Fitting a minibinder to the β-sheet of an ester cyclase

An exposed β-sheet poses an awkward chemical problem. Greasy side chains lie among charged ones, so a binder has to cover the former without stranding the latter away from water. Here the sheet belongs to an ester cyclase from Paenibacillaceae, and the binder is a 73-residue miniprotein.

The target, possibly one domain of the full protein: MELEYLEAFPDKRYTVEEMIAQGEKVLVRMTVKGTHTGTFFGTAPTGNSIDVTLYRQYRVVDGKITEHRGWIDMVTMWHQLQAG

The starting binder: GSVKFSKKEALKLAALLKKNAKKYPPGSEPAAILGPAAKEIRRRASKIGDDGEVSIAKAALRLLLILVKEANQ

The predicted pose of the binder on its target:
């Protein structure tokens, strides 16, 4: 679900900056970079680059990822898309 | 909780993670998790003697091993 809107950036690439684990959960702080070449919330491709923070949280139970969530810095991303 | 690894075990784990990171597209989320984890584990292992240990959180280890398993599917 959270990754769906990143389809607007098909060349997206992740860099892990930090990983913290507690209990069954792993929280990963990432930088996401990409080029706006797909439609993003109705906004036509701008060709602008994004460089934003994404947090991913995984819950791991019985050798499986049973849940994963993402939180992205949408405000910064939106500003980057408007900069062009 | 955590799992403790000897120097030799930690180096074997790091090699496994590095090998499988390369099976994913460069820059992909799994590659970005596995690659740096392998490097950090190897770095820690290089700083201990044969009687030392590297400690890895259980949830982190499980995530890494799931990504390794998925790299071979």
């Amino acid at each position: 679900m959270e990754l769906e809107y990143l389809e607007a950036f098909p060349d997206k690439r992740y860099t892990v900056e930090e990983m913290i684990a507690q209990g069954e959960k792993v929280l990963v702080r990432m930088t996401v970079k990409g080029t706006h070449t797909g439609t993003f919330f109705g906004t036509a491709p701008t060709g602008n680059s994004i460089d934003v923070t994404l947090y991913r949280q995984y819950r791991v139970v019985d050798g499986k990822i049973t849940e994963h969530r993402g939180w992205i810095d949408m405000v910064t991303m939106w500003h980057q898309l408007q900069a062009g | 909780g955590s799992v403790k690894f000897s120097k030799k075990e930690a180096l074997k784990l790091a090699a496994l993670l590095k090998k499988n990171a390369k099976k994913y597209p460069p820059g992909s989320e799994p590659a970005a998790i596995l690659g740096p984890a392998a490097k950090e584990i190897r770095r820690r292992a290089s700083k201990i003697g044969d009687d030392g240990e590297v400690s890895i959180a259980k949830a982190a280890l499980r995530l890494l091993l799931i990504l390794v398993k998925e790299a071979n599917q």

Every structure and every verdict on binding here is computed, not measured.

In the starting model, binder Gly27 forms a backbone hydrogen bond with target Tyr14. The binder's second helix presents Glu29, Ala32 and Ile33, and its third presents Ala59, Arg62, Leu63 and Ile66. A script chooses the edits, and each variant is built on and compared with the best so far, the working design.

1. Binder Glu29 forms a salt bridge with target Arg56 and a hydrogen bond with Tyr58, while binder Leu63 rests on target Val26, Tyr58 and Ile65. What do p.Glu29Asp and p.Leu63Phe mean for binding? Predicted binding is greatly reduced, and the binder cannot be placed reliably. Aspartate may fall short of its partners, or the ring may crowd the sheet.

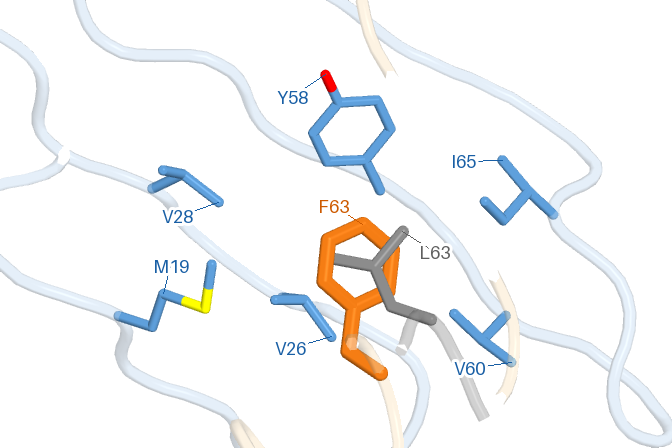
The p.Leu63Phe edit near target Val26, Tyr58 and Ile65, with the old side chain gray, the new one orange and target residues blue. Each close-up shows one of several predicted models, with close polar atoms joined by dashes; the text counts only contacts that most of the models share.

2. Binder Gly1 has no lasting contact, loop residue Ser28 grazes target Tyr14, and binder Ala60 skims target Met19, Ala21 and Val26. Does a variant with p.Gly1Ser, p.Ser28Ile and p.Ala60Thr bind more tightly? Yes, it is predicted to, and it becomes the working design. The edited positions add only a light touch between binder Ile28 and target Glu2. Elsewhere, binder Glu29 gains packing and a backbone hydrogen bond with target Glu2, and binder Leu63 reaches target Val60. The binder may settle better, though no single edit can take the credit.

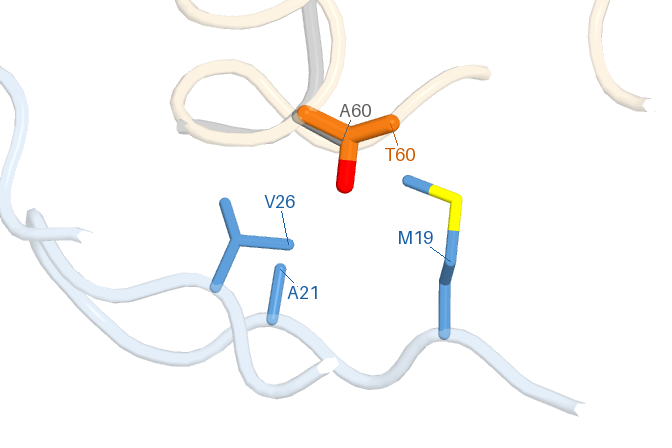
The p.Ala60Thr edit beside target Met19, Ala21 and Val26.

3. Binder Leu63 covers the hydrophobic patch of target Val26, Tyr58, Val60 and Ile65, and binder Ile66 lies against target Val60, Gly63, Lys64 and Ile65. Would p.Leu63Tyr with p.Ile66Glu compromise the hold? Yes, severely, in the prediction, and no trustworthy complex emerges. A bulky phenol and a carboxylate may both be costly to fit against these greasy residues.

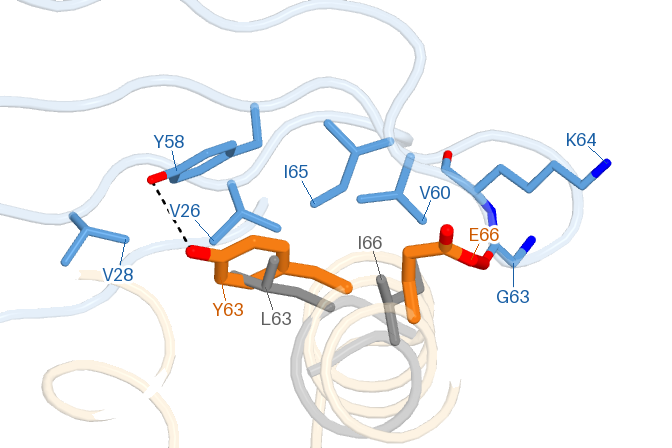
The p.Leu63Tyr and p.Ile66Glu edits near target Tyr58, Val60, Lys64 and Ile65.

4. Besides its polar bonds, binder Glu29 contacts target Met1, Glu2, Tyr14 and Met30, while binder Leu63 still occupies its patch. What's the verdict on p.Glu29Ser with p.Leu63Glu? Unfavourable, with far weaker predicted binding and no dependable placement. Serine cannot form the salt bridge, and glutamate would bring charge into a nonpolar spot, so either could be responsible.

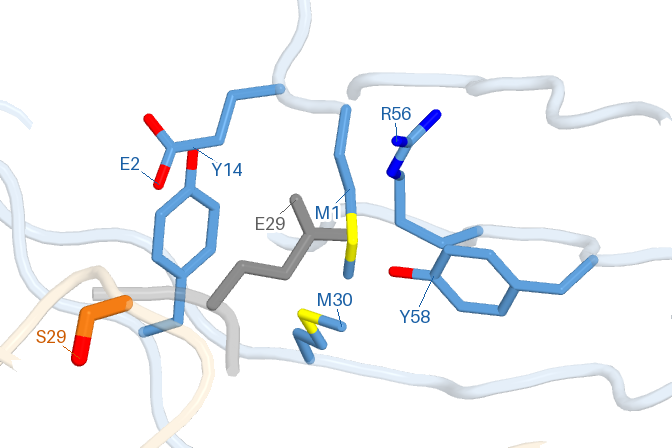
The p.Glu29Ser edit, laid onto the earlier design's pose, with target Tyr14, Arg56 and Tyr58.

5. Binder Ile33 sits on target Met19, Met30 and Tyr58, binder Ile66 on the region around target Gly63, and binder Leu67 on target Met1. How would p.Ile33Leu, p.Ile66Leu and p.Leu67Ile change the interaction? They are expected to weaken it greatly. Leu33 trades target Met30 and Tyr58 for Val16 and Val28, Leu66 keeps only target Lys64 and Ile65, and Ile67 hardly reaches Met1. Binder Glu29 also loses its packing and backbone bond with target Glu2, and its packing against Arg56. These swaps preserve size and greasiness, which suggests that branching matters.

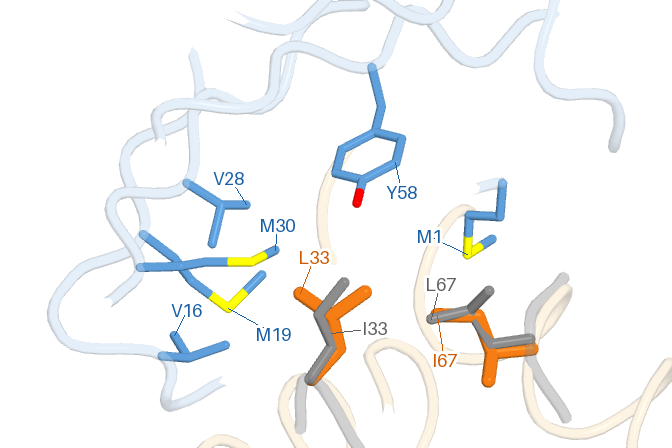
The p.Ile33Leu and p.Leu67Ile edits among target Met1, Val16, Met19, Val28, Met30 and Tyr58.

6. The methyl group of binder Ala32 lies against target Tyr14. What is the consequence of p.Ala32Leu? Computed binding drops sharply, leaving no credible bound arrangement. This edit comes alone, and the likeliest explanation is that the helix passes too close to the sheet to admit leucine.

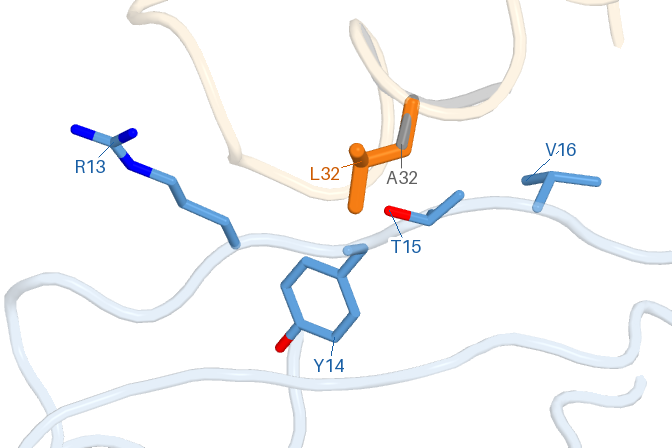
The p.Ala32Leu edit, laid onto the earlier design's pose, beside target Arg13 to Val16.

7. Binder Glu29 bonds with target Arg56 and Tyr58, binder Ile33 meets target Met19, Met30 and Tyr58, and binder Ala59 abuts target Glu24. Do p.Glu29Met, p.Ile33Trp and p.Ala59Met make binding tighter? No, modelled binding is weaker. Trp33 adds target Val16 and Val28 and a hydrogen bond to Tyr58, while Met59 adds target Val26 and Val60. Binder Pro30 and Pro36 gain contacts too. Met29 still lies against target Tyr14, Met30 and Arg56, but glutamate's polar bonds are gone, a loss that may outweigh the extra packing.

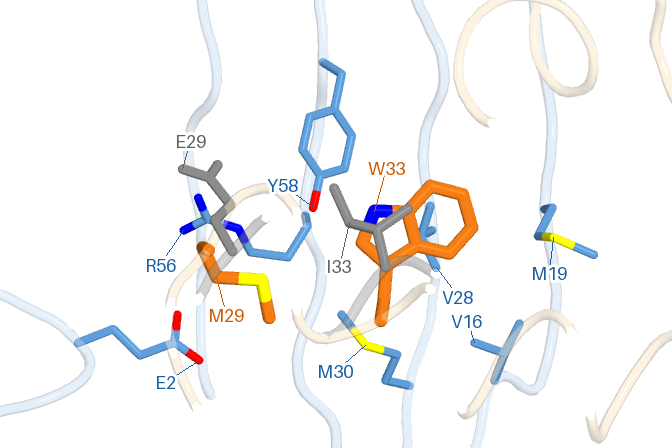
The p.Glu29Met and p.Ile33Trp edits near target Met19, Met30, Arg56 and Tyr58, with the old binder laid onto the new pose.

8. Binder Glu29 pairs with target Arg56, and Ala57, on a binder strand, just brushes target Ala21. Would p.Glu29Lys with p.Ala57Gly loosen the hold? Yes, the predicted hold is far weaker, and the binder's position becomes uncertain. Lysine probably repels the arginine, although glycine could also destabilise the binder's strand.

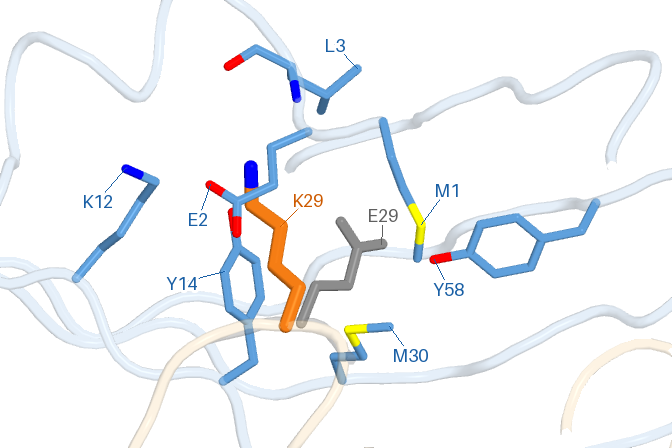
The p.Glu29Lys edit, laid onto the earlier design's pose, with target Glu2, Tyr14, Met30 and Tyr58.

9. Binder Ile28 lightly touches target Glu2 and Tyr14, while binder Ile66 spans target Val60, Gly63, Lys64 and Ile65. What's the verdict on p.Ile28Ser with p.Ile66Ala? Favourable: predicted binding improves, and both edits enter the working design. The restored Ser28 grazes Tyr14, Ala66 keeps only Val60, and binder Glu29 loses its packing and backbone bond with target Glu2. Lost contacts do not readily explain a gain, though separating those two negative charges might help.

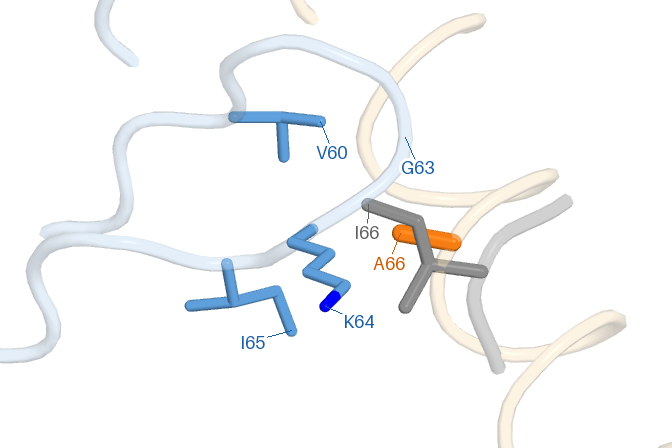
The p.Ile66Ala edit opposite target Val60, Gly63, Lys64 and Ile65.

10. Binder Glu29 retains its bonds to target Arg56 and Tyr58, binder Arg62 leans on target Val60, and binder Leu63 covers the adjoining patch. How would p.Glu29Asp, p.Arg62Lys and p.Leu63Ala affect the interaction? They would weaken it drastically, according to the prediction, which finds no convincing fit. Charges are preserved but every side chain shrinks, so lost reach and lost hydrophobic cover are plausible causes.

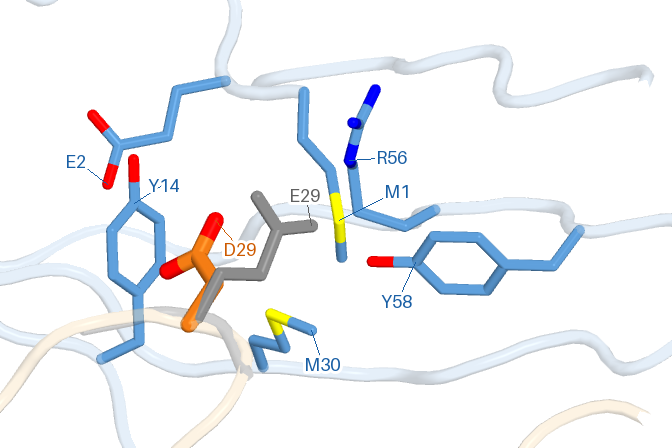
The p.Glu29Asp edit, laid onto the earlier design's pose, with target Tyr14, Arg56 and Tyr58.

11. Pro36, in the binder's second helix, makes no consistent contact with the target. What does p.Pro36Tyr do to binding? It enhances predicted binding and joins the working design. Tyr36 lies across target Val16, Glu17 and Met19. Its broad ring probably extends the interface along this strand, and removing proline may also suit the helix.

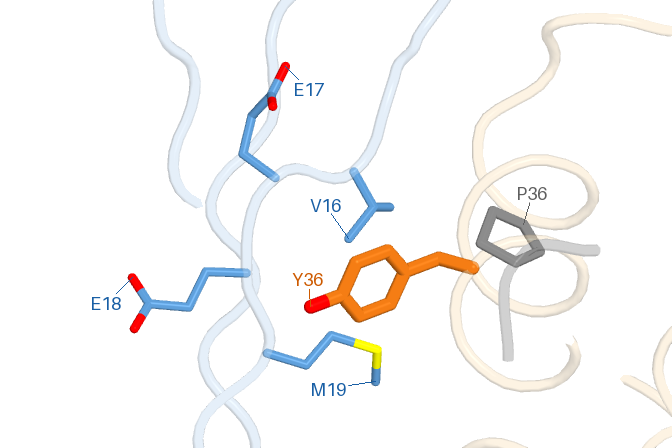
The p.Pro36Tyr edit alongside target Val16 to Met19.

12. Gly27, in a binder loop, is hydrogen-bonded backbone to backbone with target Tyr14. Does the p.Gly27Trp variant bind more tightly? No, computed binding is essentially unchanged, so glycine stays. Trp27 keeps the bond, which needs no particular side chain, and adds contact with target Arg13. That contact may be too exposed to be worth much.

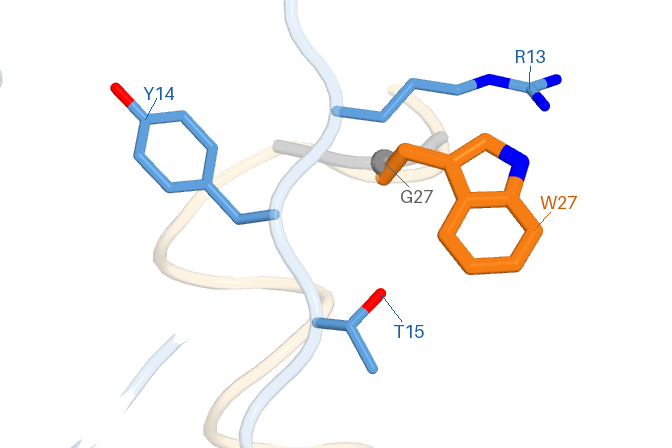
The p.Gly27Trp edit next to target Arg13, Tyr14 and Thr15.

13. Binder Leu63 nestles among target Val26, Tyr58, Val60 and Ile65, while binder Lys69 only skims target Gly63. Would p.Leu63Val with p.Lys69Tyr compromise the hold? Yes, the modelled hold weakens. Val63 keeps the target valines but loses Tyr58 and Ile65, and Tyr69 finds no stable partner. Binder Ala66 and Leu67 now meet target Ile65, with Ala66 leaving Val60. Valine's shorter reach is the likely cause, though the edits are not tested separately.

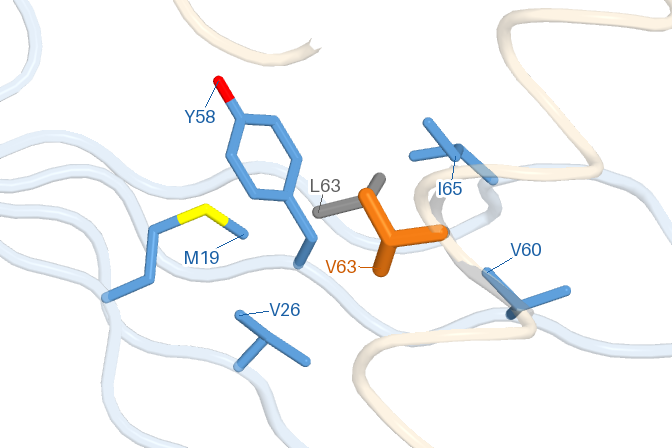
The p.Leu63Val edit among target Val26, Tyr58, Val60 and Ile65.

14. Binder Thr60 makes glancing contact with target Met19, Ala21 and Val26. What's the verdict on p.Thr60Val? Neutral: predicted binding is about the same, and threonine remains. Val60 of the binder sits more squarely on target Val26 but leaves the others. Exchanging a hydroxyl for a methyl seems to matter little here.

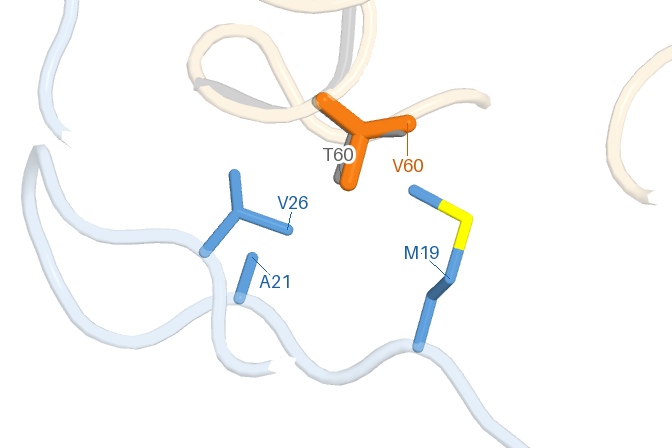
The p.Thr60Val edit facing target Met19, Ala21 and Val26.

15. Leu67, in the binder's third helix, rests against target Met1. How would p.Leu67Val change the interaction? It is expected to make little difference, and leucine is kept. Val67 only brushes target Met1 and Ile65, which suggests that this position's contact with the end of the target chain contributes little.

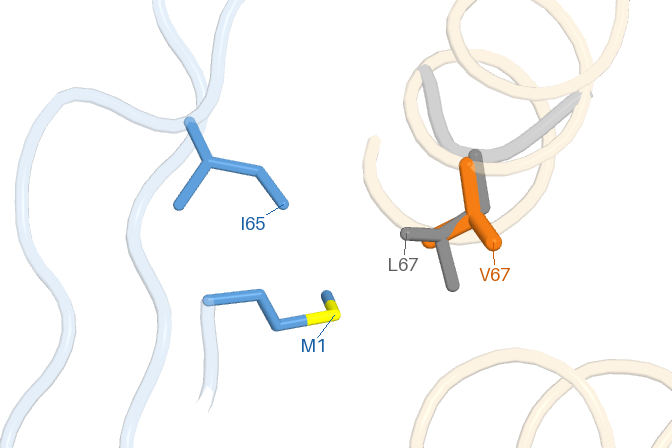
The p.Leu67Val edit with target Met1 and Ile65.

16. Binder Tyr36 covers target Val16, Glu17 and Met19, and binder Ala59 touches target Glu24. What follows from p.Tyr36Arg with p.Ala59Met? Predicted binding is reduced. Arg36 hydrogen-bonds to the backbone of Val16 and Glu17 but keeps close packing only with Val16, and Met59 gains no new partner. Binder Ile33 shifts from target Met19 to Val16, and binder Ala66 loses target Val60. The new bonds may not repay the lost ring, but Met59, present in variant 7 as well, could share the blame.

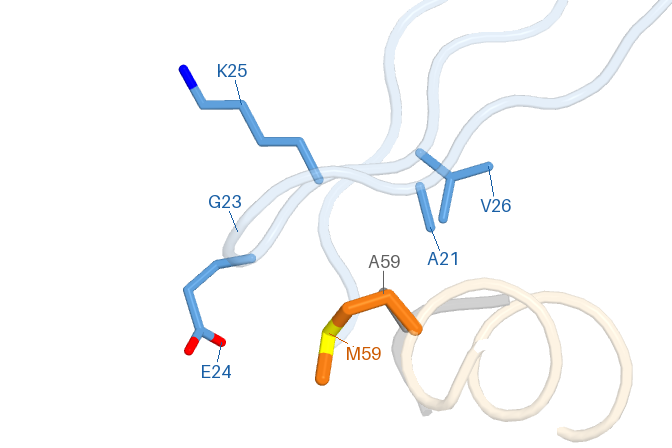
The p.Ala59Met edit near target Ala21, Glu24 and Val26.

The best design overall is variant 11, which differs from the start by p.Gly1Ser, p.Pro36Tyr, p.Ala60Thr and p.Ile66Ala. Its interface is modelled with confidence, and its predicted binding is far better than that of the starting design.

Its sequence: SSVKFSKKEALKLAALLKKNAKKYPPGSEPAAILGYAAKEIRRRASKIGDDGEVSIAKATLRLLLALVKEANQ

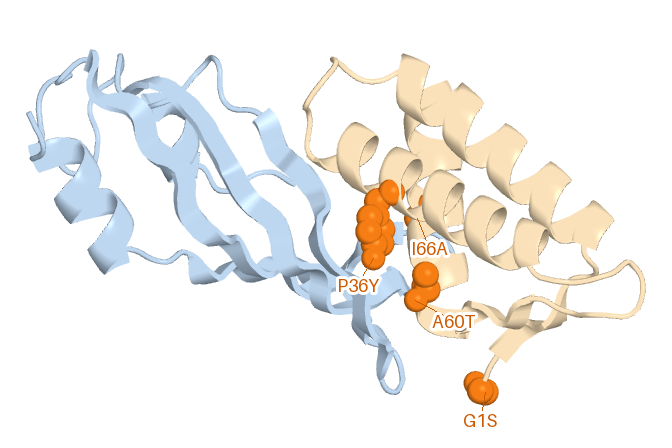
The whole final complex, with the target pale blue, the binder pale orange and the side chains that differ from the start as orange spheres.

For this target, the predictions favour closely fitted hydrophobic packing beside a polar anchor. The anchor is glutamate at binder position 29, reaching target Arg56 and Tyr58, with a nearby backbone bond from position 27 to target Tyr14. The packing comes from leucine at 63, on target Val26, Tyr58, Val60 and Ile65, and isoleucine at 33, on target Met19, Met30 and Tyr58. The preferences at 29, 33 and 63 are inferred from combined edits. Single edits support a small alanine at 32 and a tyrosine at 36, whose ring covers target Val16, Glu17 and Met19.

Alanine suffices at binder position 66, and positions 27, 60 and 67 tolerate the single swaps tried. The predictions argue against bulk at 32, against shortening, neutralising or reversing the acid at 29, and against smaller, aromatic or charged replacements at 63. They also give no reason to chase extra contacts at the expense of those that already fit.